The target was a Micrococcaceae protein annotated as exonuclease RNase T and DNA polymerase III, possibly a single domain of it. Its binding site lay where a helix ran beside a set of strands, with hydrophobic side chains bordered by charged ones.

Target sequence: MIPGLDFVAIDFELANAKHSSICQIGLVKVRDGVLGKTHTHFVMPPAGQQNFGHRQIAVHGITRRMIDGADGWDLMLPRLEAFTGDLPLVAHNVVAERSMIRQTTEAIGLTPPPFTFYCTQRAAQLHLPGQESYRLNMLVESLGLPPLQHHDAGEDAAAAAHLAVRLSELSGISDVHALFPAMKPSPSANRASKKSD

Starting binder, an 81-residue miniprotein: MTIDEITELLFFGESKGISKKEIKEKLKKVGLIFTKKELKEKKEELKNSPDGKFKLPNNLEISAKQYFKLLEVMEKYFYPN

Every structure and binding outcome described here was computed, not measured.

The starting binder met the site with two helices. On helix 1, Phe11 lay against target Arg79, Ala82 and Phe83, Phe12 lay against target Leu27, His39, His41 and Phe83, and Asp4 formed salt bridges with target Lys29 and Arg31. On helix 4, Gln66, Lys69, Val73 and Lys76 followed the target's helix. All swaps were in the binder, and each mutant was built on and compared with the best design so far, called the template.

Lys16→Ser + Ile23→Met + Pro57→Ser + Tyr77→Phe underperformed the starting design by a wide margin in silico. Serine removed a positive charge that had sat near target Lys37, and the new Phe77 grazed target Arg79. Positions 23 and 57 had no lasting contact with the target before or after. Relieving a repulsion would ordinarily help, so the contacts did not explain the loss.

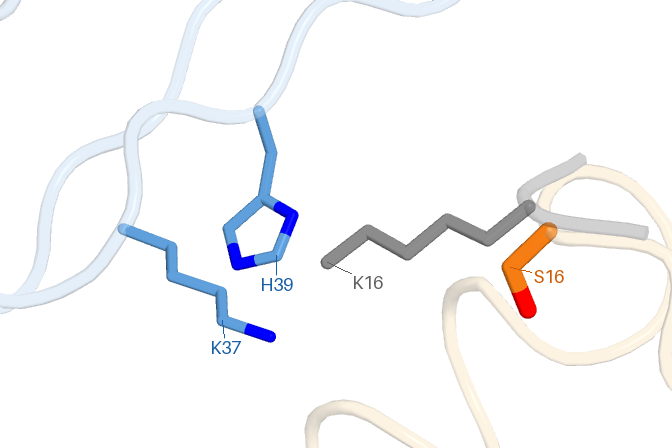
Lys16→Ser near target Lys37 and His39, with the old side chain in gray, the new one in orange and target residues in blue. In every panel, a dashed line is a polar contact in that particular model; the text counts only contacts that most of the models share.

Gln66→Leu also underperformed in silico. This helix 4 glutamine had hydrogen-bonded to the backbone of target Ala82 and rested against target Gly85. Leucine, whose side chain cannot form hydrogen bonds, merely leaned on Ala82. Helix 1 picked up some contacts, but these apparently did not repay the lost polar one.

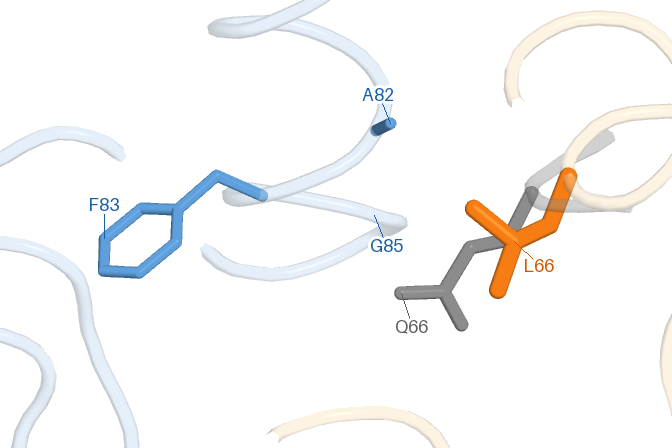
Gln66→Leu beside target Ala82, Phe83 and Gly85.

With Lys65→Met + Lys69→Ser + Leu70→Trp + Val73→Gln, the binder underperformed badly in silico and could not be placed reliably on the target. The swaps rewrote much of the contact face of helix 4. They removed the lysine paired with target Glu81 and the valine resting on target Pro78 and Arg79, and put a bulky ring near target Ala82. Any of these could have contributed.

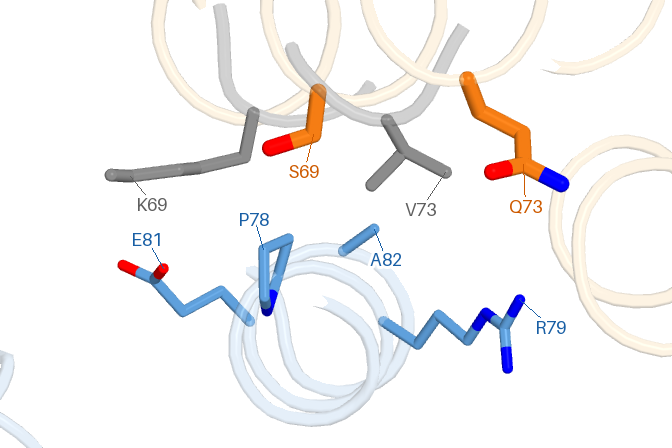
Lys69→Ser and Val73→Gln with target Pro78, Arg79, Glu81 and Ala82.

The single swap Lys69→Tyr underperformed the template in silico. Tyrosine still lay against target Glu81 and Ala82 and also reached target Pro78, but a neutral ring could not keep the salt bridge to Glu81. At this acidic edge of the site, charge seemed to be worth more than added surface.

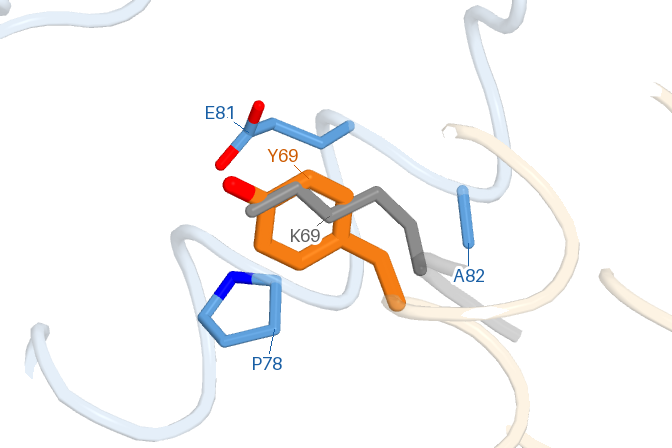
Lys69→Tyr with target Pro78, Glu81 and Ala82.

Leu70→Ile outperformed the starting design in silico and became the template. Either side chain only brushed target Ala82 from helix 4, and the differences appeared on helix 1. Binder Phe11 left Ala82 and reached Ile25 and Leu27 in the target's strands, while the backbone of binder Leu10 gained a hydrogen bond to target Arg79. Moving the branch point of the side chain may have let helix 1 settle deeper.

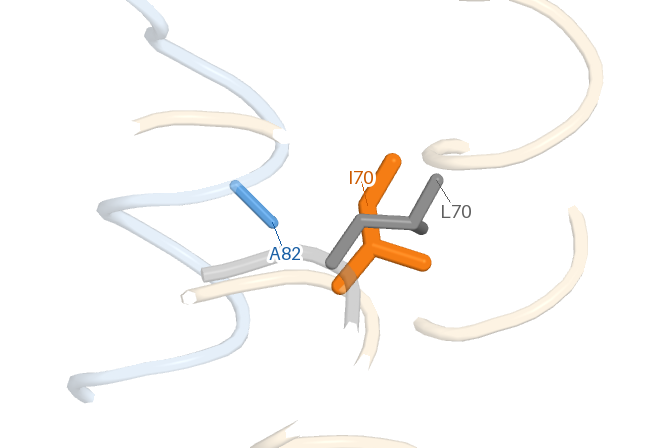
Leu70→Ile next to target Ala82.

On the Ile70 template, Lys16→Glu + Gln66→Leu + Leu71→Ile + Glu75→Ser heavily underperformed in silico. Glu16 turned the repulsion with target Lys37 into a salt bridge and kept a hydrogen bond to target His39, and binder Lys65 paired with target Asp86. However, Leu66 again gave up the bond to target Ala82, and binder Phe11 lost target Ile25 and His41. Positions 71 and 75 stayed off the interface. The Gln66 swap was a suspect, having hurt by itself, but blame could not be apportioned.

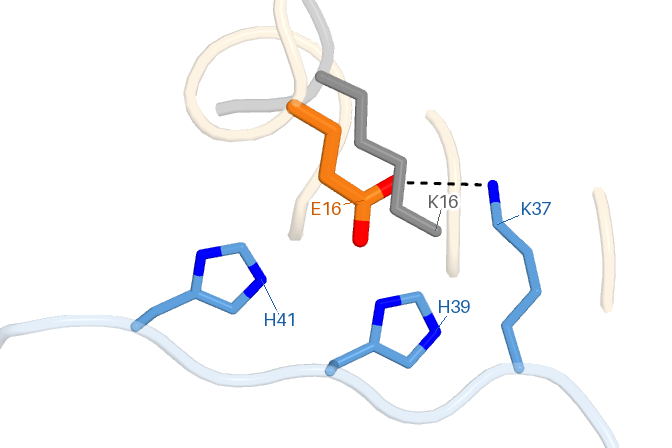
Lys16→Glu with target Lys37, His39 and His41.

Taken alone, Glu75→Ser roughly matched the template in silico and was not kept. Neither residue made steady contact with the target from this spot on helix 4, which suggested that the previous mutant's trouble had involved its other swaps.

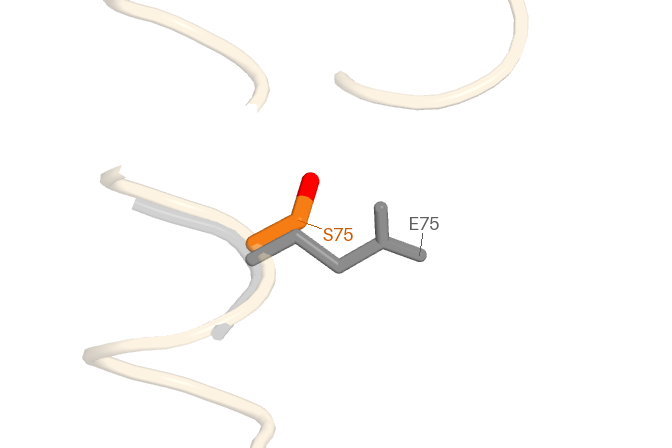
Glu75→Ser, with no target residue near enough to draw.

A large drop followed Phe12→Tyr, which underperformed the template in silico. The ring still met target Leu27, His39 and His41 but lost target Phe83. Nearby, binder Phe11 let go of target Ile25, and binder Leu10 lost its bond to target Arg79. Tyrosine adds only a hydroxyl, but that group needs both room and a polar partner, and accommodating it may have displaced helix 1.

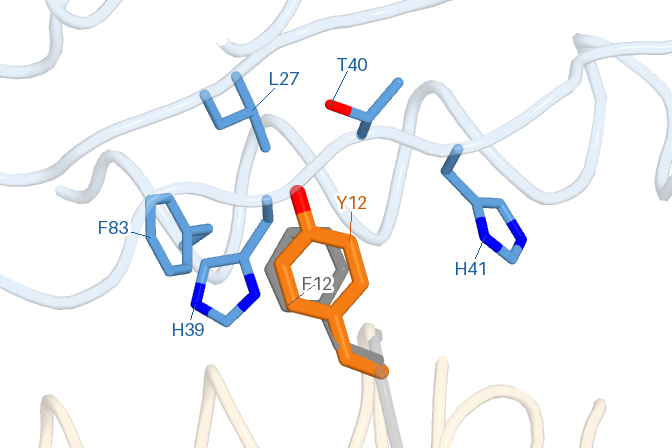
Phe12→Tyr among target Leu27, His39, Thr40, His41 and Phe83.

Leu10→Arg + Phe11→Asn + Phe12→Trp + Ile70→Arg underperformed severely in silico, yielding no trustworthy model of the complex. In the template, Phe11 had nestled among target Ile25, Leu27, His41, Met76, Arg79, Leu80 and Phe83. A small amide was probably a poor substitute in that largely hydrophobic pocket, though the larger ring at position 12 and the two new charges could also have mattered.

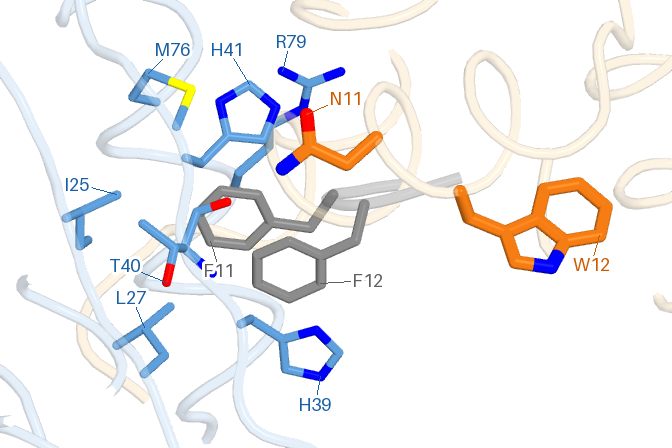
Phe11→Asn and Phe12→Trp laid onto the template's pose, with target Ile25, Leu27, His39, Thr40, His41, Met76 and Arg79.

In silico, Thr7→Phe greatly underperformed the template, and its position on the target was left uncertain. Threonine, one helical turn from binder Phe11, had fitted against target Ala82 and Phe83. Hydrophobic neighbors do not always welcome a larger hydrophobic residue, and here there was probably too little space for a phenyl ring.

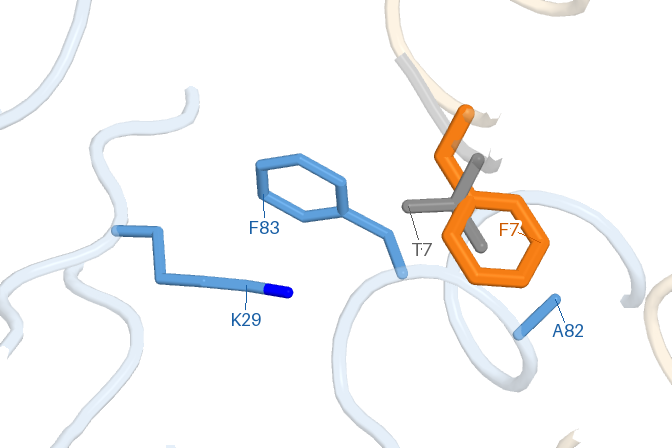
Thr7→Phe with target Lys29, Ala82 and Phe83.

The loop swap Pro57→Asp outperformed the template in silico and was carried forward with Ile70. Neither residue engaged the target, yet the interface shifted. Binder Lys69 traded its salt bridge with target Glu81 for one with Asp86 and bonded to the backbone of target Gly85, while binder Tyr77 met target Leu75. Binder Glu8 and Phe12 lost touch with target His39 and Leu27, respectively. Releasing proline's backbone constraint may have adjusted how the helices sat.

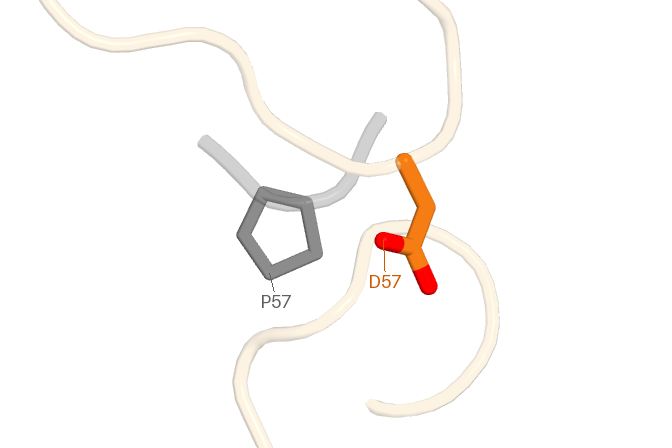
Pro57→Asp, with no target residue within drawing range.

Asp4→Ile + Glu8→Tyr + Phe12→Val + Ile70→Asn underperformed the new template by far in silico, with no dependable bound arrangement. Isoleucine could not reproduce the salt bridges from Asp4 to target Lys29 and Arg31, and valine lacked the ring that had covered target His39, His41 and Phe83. Both were plausible causes, but neither was separated from the other swaps.

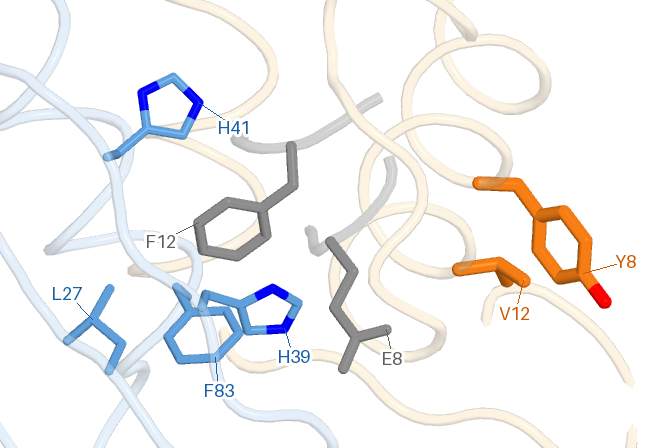
Phe12→Val and Glu8→Tyr laid onto the template's pose, with target Leu27, His39, His41 and Phe83.

Lys16→Gly came out about level with the template in silico, so lysine stayed. Removing this helix 1 side chain ended the close approach of like charges with target Lys37, and binder Lys76 gained contact with target Pro78. The repulsion may have cost little, or glycine's poor fit to a helix may have cancelled the benefit.

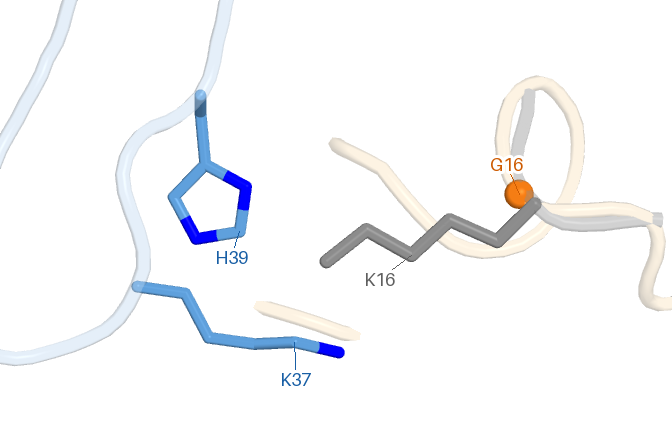
Lys16→Gly near target Lys37 and His39.

The mutant Leu10→Ile underperformed in silico. The hydrogen bond to target Arg79 survived, as it came from the binder's backbone. On helix 4, however, Lys69 returned from target Gly85 and Asp86 to Glu81, and Lys76 replaced Tyr77 against target Leu75. Leucine's shape may have helped set the two binder helices relative to each other.

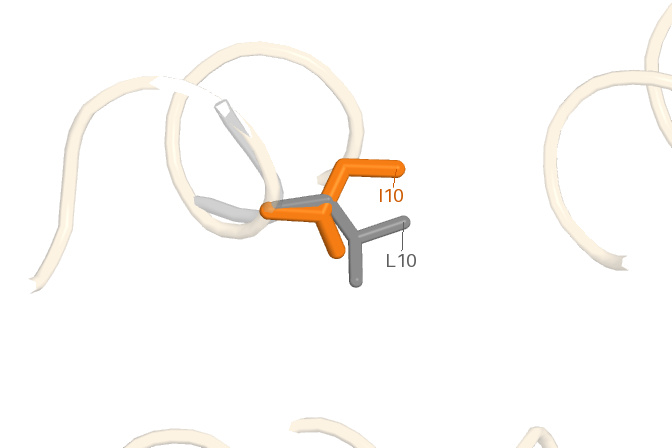
Leu10→Ile, with no target residue close enough to show.

Together, Asp4→Gln + Phe11→His + Lys69→Arg + Lys76→Tyr underperformed sharply in silico, and no convincing placement emerged. Glutamine removed the charge facing target Lys29 and Arg31, and histidine offered the hydrophobic pocket a smaller, more polar ring. Arginine preserved the charge at position 69, and Lys76 had only skimmed the target, so the helix 1 swaps seemed the likelier causes.

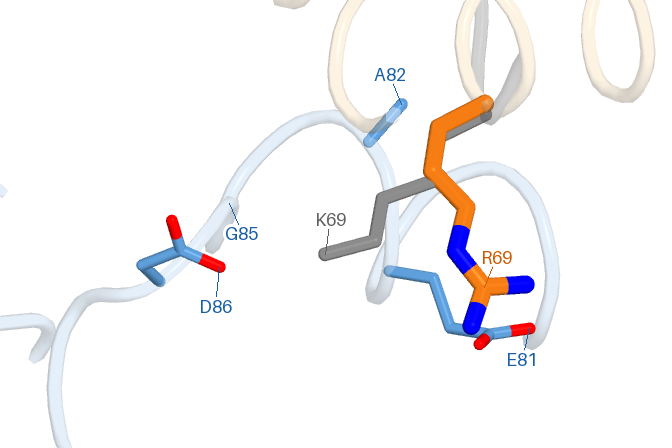
Lys69→Arg laid onto the template's pose, with target Glu81, Ala82, Gly85 and Asp86.

Phe11→Asp strongly underperformed the template in silico. Phenylalanine had touched target Leu27, His41, Met76, Arg79 and Phe83, whereas aspartate reached only Arg79. A short, charged side chain presumably left the pocket empty, and having an arginine nearby did not compensate.

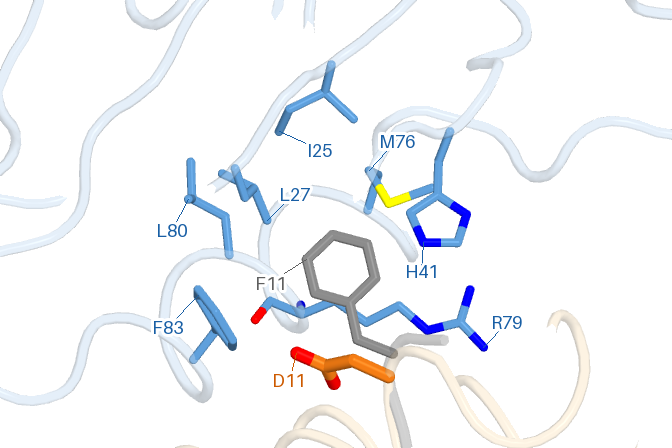
Phe11→Asp among target Ile25, Leu27, His41, Met76, Arg79, Leu80 and Phe83.

Phe11→Ala likewise underperformed by a large margin in silico. It too retained only target Arg79, and binder Leu10 lost its hydrogen bond to that residue. Because alanine is uncharged and well suited to helices, this result pointed to the missing ring as the problem common to both single swaps.

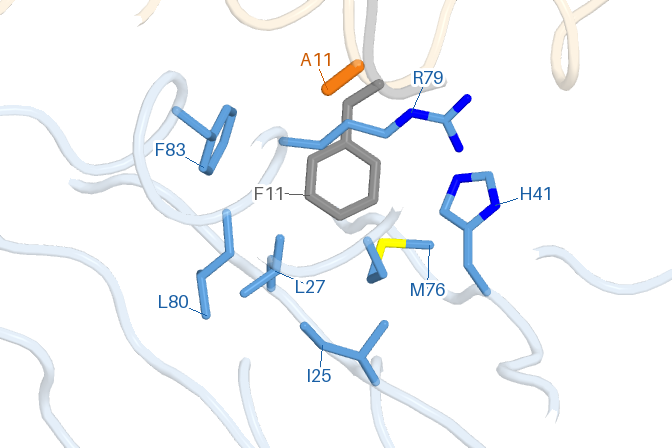
Phe11→Ala among target Ile25, Leu27, His41, Met76, Arg79, Leu80 and Phe83.

Asn59→Gly + Glu72→Asn + Met74→Leu + Glu75→Ser outperformed the template in silico, and all four swaps were kept. On helix 4, Asn72 lightly touched target Pro78 and Lys76 settled against target Leu75. Leu74, Ser75 and the strand residue Gly59 made no steady target contact. Such small changes did not account for the gain, which may have arisen within the binder's own fold. Only Ser75 had been tried alone, with no clear effect, so no single swap could be credited.

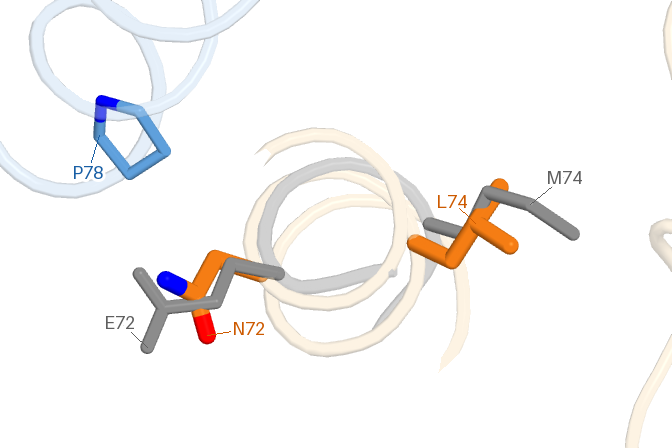
Glu72→Asn and Met74→Leu, with target Pro78.

That mutant was the best design overall, carrying Pro57→Asp + Asn59→Gly + Leu70→Ile + Glu72→Asn + Met74→Leu + Glu75→Ser. It far outperformed the starting design in silico, and its interface was predicted with confidence.

Final sequence: MTIDEITELLFFGESKGISKKEIKEKLKKVGLIFTKKELKEKKEELKNSPDGKFKLDNGLEISAKQYFKILNVLSKYFYPN

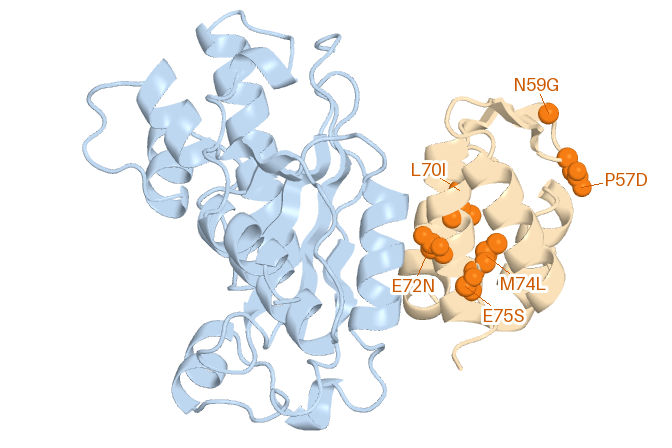
The whole final complex, with the target in pale blue, the binder in pale orange and side chains that differ from the start as orange spheres.

Against this target, the predictions favored a pair of phenylalanines on helix 1: Phe11 in the pocket formed by target Ile25, Leu27, Met76, Arg79 and Phe83, and Phe12 against target His39, His41 and Phe83. Beside them, they preferred a compact threonine at position 7 and leucine at position 10. On helix 4, they favored Gln66 for its bond to the backbone of target Ala82, and a positive Lys69 within reach of target Glu81 or Asp86. The best design also retained an acidic Asp4 facing target Lys29 and Arg31, and a small hydrophobic Val73 on target Pro78 and Arg79, though neither was varied alone.

The predictions disfavored removing the ring at position 11, adding a hydroxyl at 12, placing a bulky ring at 7, or trading the polar contacts at 66 and 69 for hydrophobic ones. Every computed gain came from swaps at the margin of the interface or away from it, with the central contact residues left in place.